# Shaping a nanobody against a Pseudomonas DUF1311 protein

The target is a DUF1311 domain-containing protein from Pseudomonas fluorescens, and the binder is a 118-residue nanobody.

Target sequence: MHGRLYLSALLLAGPALASEPSRYSYDEAPTDGYMYAVRYQQAKLACESLPDDLEADYAKAMRLTKEASPKFERTYAKGLTANIRWRKPATSEDQQQECEQSQHALRVTVNLARQWFPGGW

Starting nanobody: QVQLVESGGGLVRPGGSLRLSCAASGSIDSNYIMGWYRQAPGKQRELVARIYPEDFTDYADSVKGRFTISRDNAKNAVYLQMNSLKPEDTAVYYCNAANVFPPALDYWGQGTQVTVSS

The site on the target combines helices, carrying Tyr34, Met35, Val38, Arg39 and the basic trio Lys71, Arg74 and Lys78, with loops that include Asp32 and Ala82 through Arg87. Numbering is sequential along each chain, with no antibody scheme.

Nothing here is measured in a lab: the structures are predicted, and each effect is judged from the computed interface. Each step edits the running best, initially the starting nanobody, and edits carry forward only when they rank better.

## Step 1: Glu54→Gly

In CDR2, Glu54 rests on target Ala82 and hydrogen-bonds to the backbone of target Asn83. What happens without its side chain?

Prediction: The ranking hardly moves. The pose shifts and Gly54 makes no lasting contact, suggesting that those interactions contribute little here.

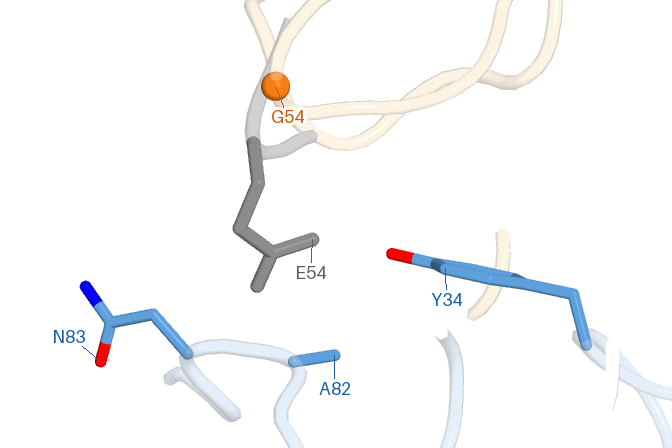
Glu54→Gly, old side chain gray and new orange, with target Tyr34, Ala82 and Asn83 in blue. These views use one predicted model apiece and draw its polar contacts as dashes; the discussion ignores those that don't recur across predictions.

## Step 2: Asn31→Trp

Asn31 in CDR1 has no steady partner. What does a large aromatic ring do here?

Prediction: Expected affinity stays about the same. In a shifted pose, Trp31 lies against target Asn83 and Ile84, so added contact need not bring a gain.

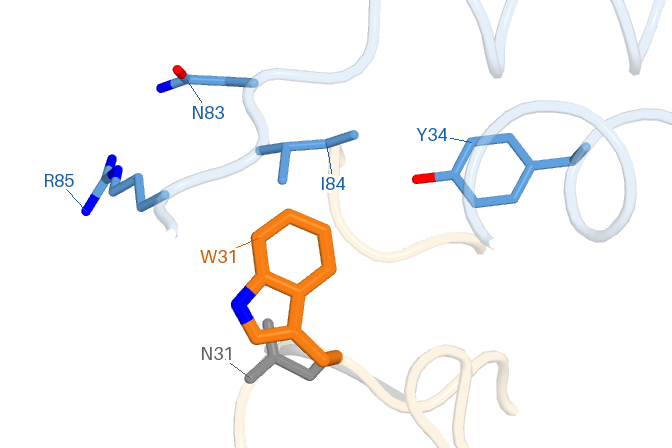
Asn31→Trp near target Tyr34, Asn83, Ile84 and Arg85, with the old binder laid onto the new pose.

## Step 3: Tyr52→Asn, Phe56→Tyr, Ala104→Gly

Tyr52 hydrogen-bonds to target Asp32 and packs against it and Tyr34. Binder Phe56 meets target Lys78, while Ala104 grazes target Arg39. How do these edits fare together?

Prediction: The variant ranks far worse, with no reliable pose. Losing the Tyr52 ring is a plausible cause, but the edits cannot be separated.

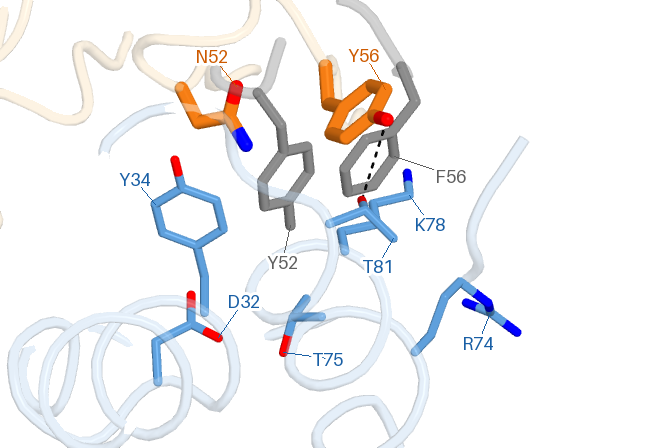
Tyr52→Asn and Phe56→Tyr near target Asp32, Tyr34, Arg74 and Lys78.

## Step 4: Val100→Lys

In CDR3, Val100 sits against target Tyr34 and Val38, its backbone hydrogen-bonded to target Arg39. Does a long, charged side chain suit this spot?

Prediction: The two designs come out level. The pose moves, and Lys100 hydrogen-bonds to target Tyr34 while touching it and Met35, perhaps an even trade.

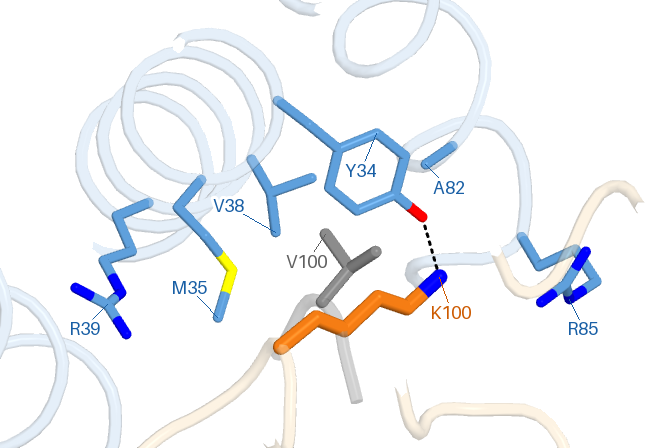
Val100→Lys with target Tyr34, Met35, Val38 and Arg39.

## Step 5: Ala98→Leu, Leu105→Asp

Ala98 only brushes target Met35, and binder Leu105 has no stable contact. What follows from enlarging one and charging the other?

Prediction: The pair is expected to enhance affinity and joins the running best. Leu98 packs against target Met35, while Asp105 finds no partner and the shifted pose costs Thr57 its backbone hydrogen bond to target Arg74. Better hydrophobic packing may explain the gain, though this step isolates neither edit.

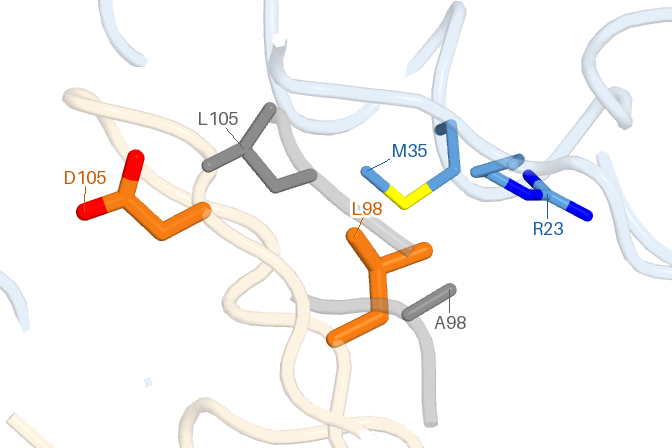
Ala98→Leu and Leu105→Asp with target Arg23 and Met35.

## Step 6: Asn99→His

Asn99 also makes only glancing contact with target Met35. How does histidine compare?

Prediction: It comes out ahead and is kept. The backbones of His99 and Val100 now both hydrogen-bond to target Arg39. Tyr52 gains target Thr75 and Phe101 gains target Ser102, while Val100 leaves target Met35. Histidine probably acts indirectly, by resettling the loop.

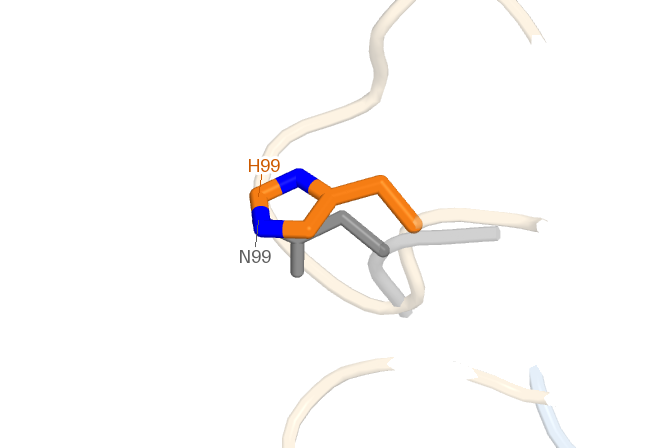
Asn99→His, with no target residue near enough to draw.

## Step 7: Asp29→Ser, Ile33→Val, Glu54→Gly

Asp29 has no steady contact, Ile33 touches target Tyr34 and Met35, and Glu54 now engages target Tyr34, Ala82 and Asn83. What does trimming all three do?

Prediction: The effect is negative. Val33 keeps the same partners, while Ser29 and Gly54 have none. The glutamate may matter more than in step 1, since it now hydrogen-bonds to target Tyr34, but the other edits could share the blame.

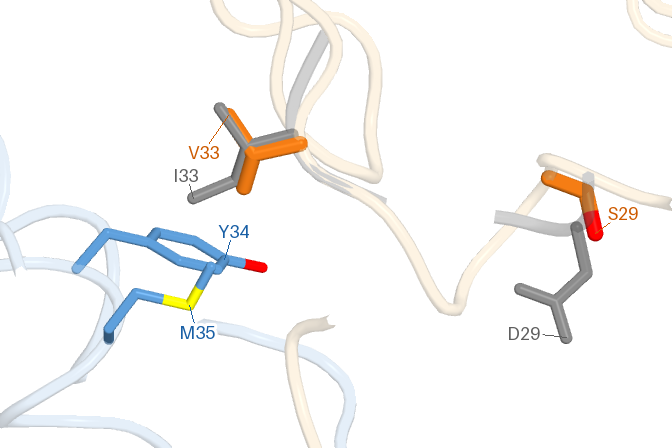
Ile33→Val and Asp29→Ser with target Tyr34 and Met35.

## Step 8: Phe56→Val

Phe56 lies against target Arg74 and Lys78. Can a smaller hydrophobic residue do the same job?

Prediction: The edit is expected to reduce affinity sharply. Val56 reaches only Lys78, and as the pose shifts, Tyr52 loses target Thr75 and Glu54 loses target Tyr34. The broad ring probably spans the carbon stems of both basic side chains and steadies CDR2.

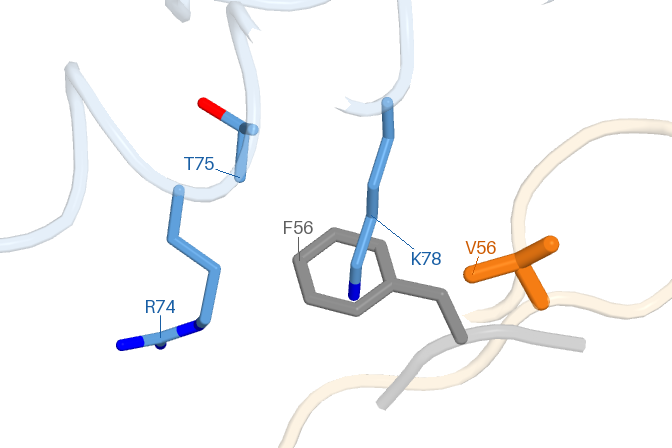
Phe56→Val beside target Arg74, Thr75 and Lys78.

## Step 9: Tyr52→Phe, Phe56→Ile

Tyr52 hydrogen-bonds to target Asp32 and touches Tyr34 and Thr75; binder Phe56 spans target Arg74 and Lys78. How do two fairly conservative swaps fare?

Prediction: They fall far behind. Phe52 still touches target Asp32 and Tyr34 but lacks the hydroxyl for the hydrogen bond, and Ile56, like valine, meets only target Lys78. Either loss could be responsible.

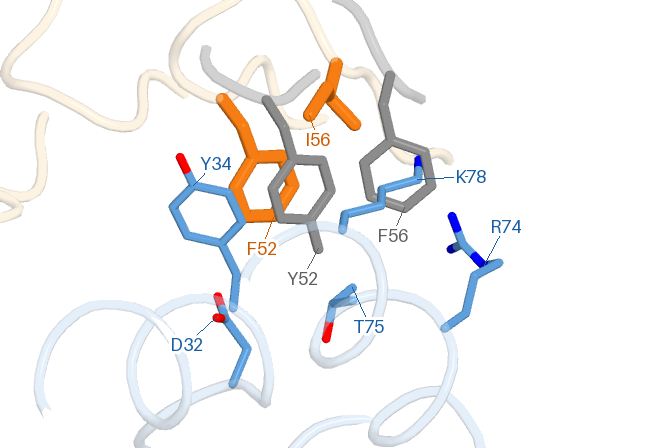
Tyr52→Phe and Phe56→Ile with target Asp32, Tyr34, Arg74 and Lys78.

## Step 10: Tyr52→Asp

What if only Tyr52 changes, with aspartate taking its place against target Asp32, Tyr34 and Thr75?

Prediction: The design ranks much worse and cannot be placed with confidence. The likely reasons are lost ring packing and repulsion from target Asp32.

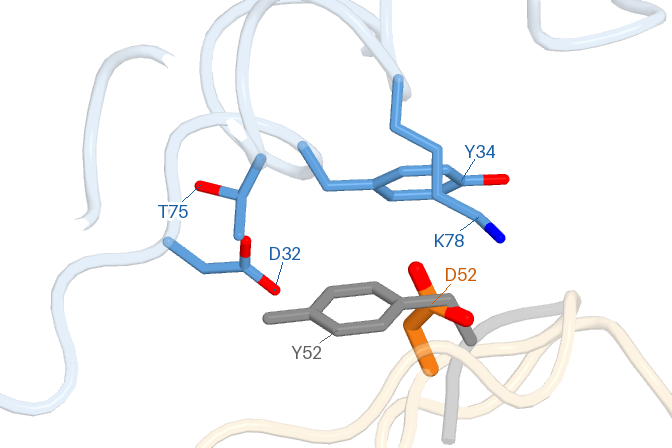
Tyr52→Asp near target Asp32, Tyr34, Thr75 and Lys78.

## Step 11: Phe56→Ala, Thr57→Asn, Asp58→Glu

Phe56 covers target Arg74 and Lys78, Thr57 has no lasting partner, and Asp58 forms salt bridges with target Lys71 and Arg74. What comes of rewriting this stretch?

Prediction: It comes out behind. Ala56 touches target Lys78 and Asn57 skims it, while Glu58 pairs with target Arg74 and Lys78 and rests on Thr75. Those salt bridges may partly offset the missing ring, since the drop is smaller than in step 8.

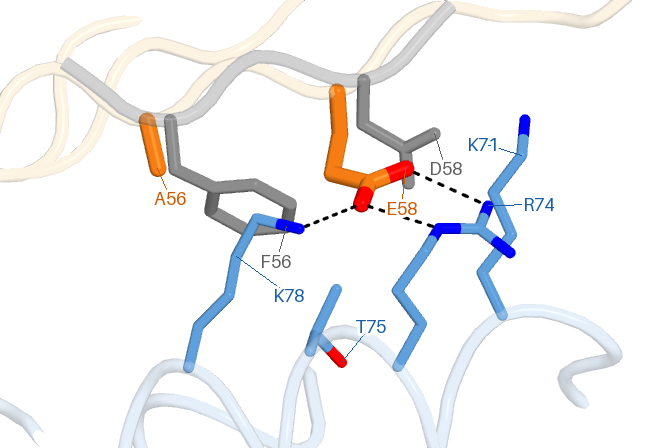
Asp58→Glu and Phe56→Ala with target Lys71, Arg74, Thr75 and Lys78.

## Step 12: Tyr52→Val, Asp58→Glu

Tyr52 holds target Asp32, Tyr34 and Thr75, while binder Asp58 pairs with target Lys71 and Arg74. What if the first shrinks and the second lengthens?

Prediction: The effect is strongly negative. Val52 retains only target Tyr34, and Glu58 keeps a salt bridge with target Arg74. Binder Glu54 moves from target Tyr34 and Ala82 to Lys78. Given step 10, losing tyrosine is the likelier cause.

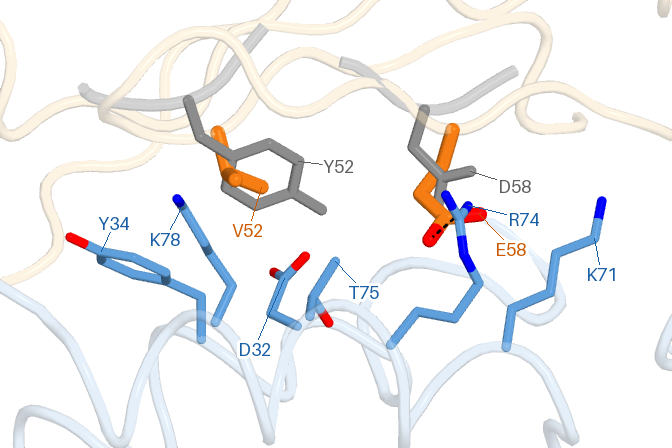
Tyr52→Val and Asp58→Glu with target Asp32, Tyr34, Lys71 and Arg74.

## Step 13: Asp105→Leu

Asp105 makes no steady contact with the target. What happens when the original leucine returns?

Prediction: The ranking is essentially unchanged, so Asp105 stays. Leu105 also lacks a partner; in the shifted pose, CDR1 gains contacts with target Arg85 as CDR3 sheds others. This points to Leu98 as the useful edit in step 5.

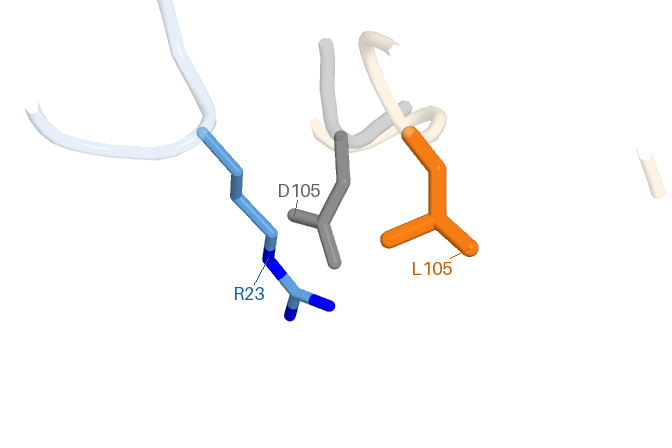
Asp105→Leu near target Arg23, with the old binder laid onto the new pose.

## Step 14: Asp58→Tyr

Asp58 offers its negative charge to target Lys71 and Arg74. How does a neutral ring compare?

Prediction: It ranks better and enters the running best. Tyr58 packs against both residues, and binder Lys64 no longer sits close to the like-charged target Lys71. Exposed salt bridges often yield little because water competes for the charges, so packing and reduced repulsion may outweigh them.

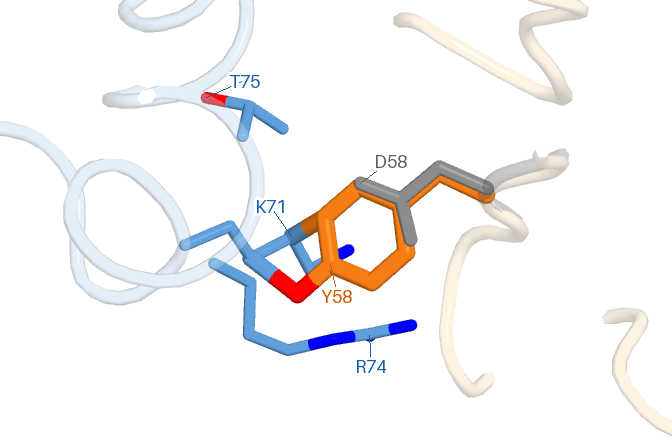
Asp58→Tyr beside target Lys71, Arg74 and Thr75.

## Step 15: Tyr52→Leu

Tyr52 still hydrogen-bonds to target Asp32 and lies against it, Tyr34 and Thr75. Is hydrophobic bulk what this position needs?

Prediction: Leucine is expected to reduce affinity greatly. It keeps target Tyr34 and Thr75 but loses Asp32, which now hydrogen-bonds to binder Tyr58. The site seems to want a ring and hydroxyl at position 52 itself.

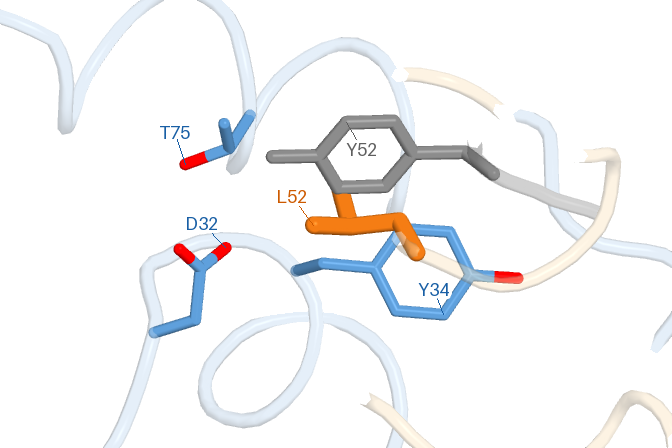
Tyr52→Leu with target Asp32, Tyr34 and Thr75.

## Step 16: Tyr52→Asn, Tyr58→Leu

Tyr52 engages target Asp32, Tyr34 and Thr75, and binder Tyr58 covers target Lys71 and Arg74. Can an amide supply the hydrogen bond and leucine the packing?

Prediction: The variant lands far behind, without a trustworthy pose. Asparagine is probably too small to replace tyrosine, though Leu58 may contribute too.

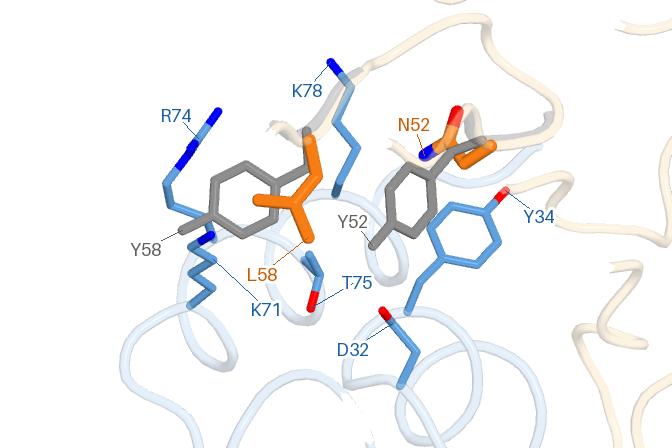
Tyr52→Asn and Tyr58→Leu laid onto the earlier design's pose, near target Asp32, Tyr34, Lys71 and Arg74.

## Step 17: Phe56→Leu, Phe101→Asp

Phe56 rests on target Arg74 and Lys78, and binder Phe101 on target Arg39, Gln42 and Ala105. What happens when both rings are replaced?

Prediction: The design ranks far worse, and its placement is too uncertain to read contacts from. Lost aromatic packing is a reasonable guess, but the share owed to position 101 is unknown.

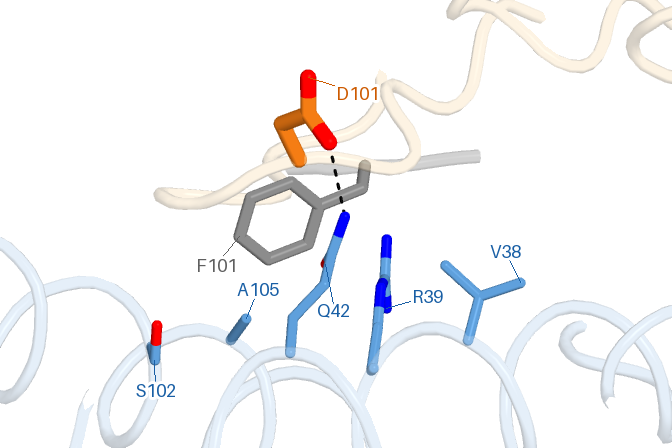
Phe101→Asp with target Val38, Arg39, Gln42 and Ala105.

## Step 18: Tyr58→Asp, Val100→Ile, Pro102→Tyr

Tyr58 lies on target Lys71 and Arg74. Binder Val100 touches target Tyr34 and Val38 and bonds to Arg39, while binder Pro102 currently has no steady partner. How does this combination fare?

Prediction: The effect is positive, and all three edits are kept. Asp58 regains its salt bridge with target Arg74, and Ile100 preserves valine's contacts. Tyr102 hydrogen-bonds to target Arg87 and Glu98 and packs against Arg87 and Gln101. In the shifted pose, binder Phe101 trades target Arg39 for Val38 and Ile84, and binder Asn31 bonds to the backbone of target Arg85. The new reach of Tyr102 is a plausible explanation, but no variant isolates it.

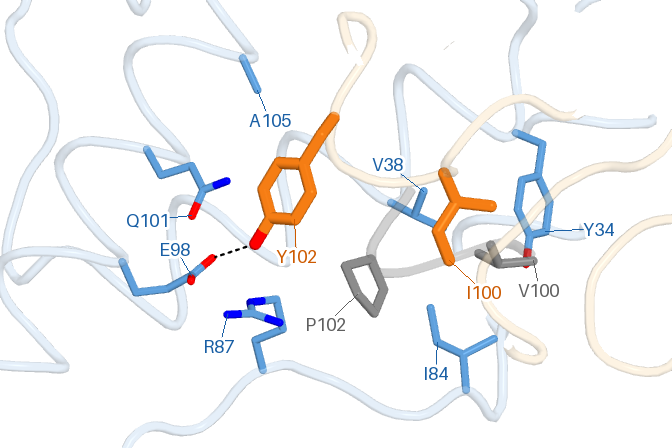
Val100→Ile and Pro102→Tyr with target Tyr34, Val38, Arg87, Glu98 and Gln101.

## What does this target want from a binder?

The overall best is the design from step 18, which ranks far better than the start and has a confidently predicted interface. It carries Ala98→Leu, Asn99→His, Val100→Ile, Pro102→Tyr and Leu105→Asp, all in CDR3.

Final nanobody: QVQLVESGGGLVRPGGSLRLSCAASGSIDSNYIMGWYRQAPGKQRELVARIYPEDFTDYADSVKGRFTISRDNAKNAVYLQMNSLKPEDTAVYYCNALHIFYPADDYWGQGTQVTVSS

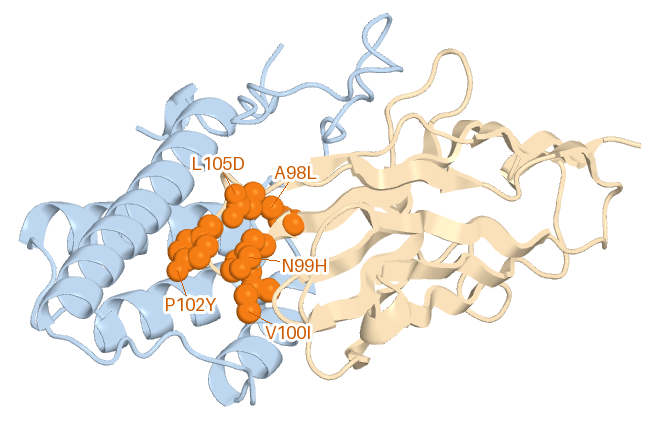
The final complex, with the target pale blue, the binder pale orange and side chains that differ from the start as orange spheres.

The predictions favor two aromatic anchors in CDR2: tyrosine at 52, bonding to target Asp32 and packing against Tyr34, and phenylalanine at 56, against target Lys78. Position 58 faces basic target residues and accepts aspartate or tyrosine, with tyrosine ahead in the direct comparison. Binder Arg50 also pairs with target Asp32, but is never varied.

In CDR3, they favor leucine at 98 against target Met35, and histidine at 99 with the loop's backbone bonded to target Arg39. The best combination adds isoleucine at 100 over target Tyr34 and Val38, retains phenylalanine at 101, and extends tyrosine at 102 toward target Arg87 and Glu98. Position 105 takes leucine or aspartate about equally.

Above all, the predictions argue against replacing binder Tyr52 or shrinking Phe56, even to another hydrophobic residue, since every variant that does so ranks worse.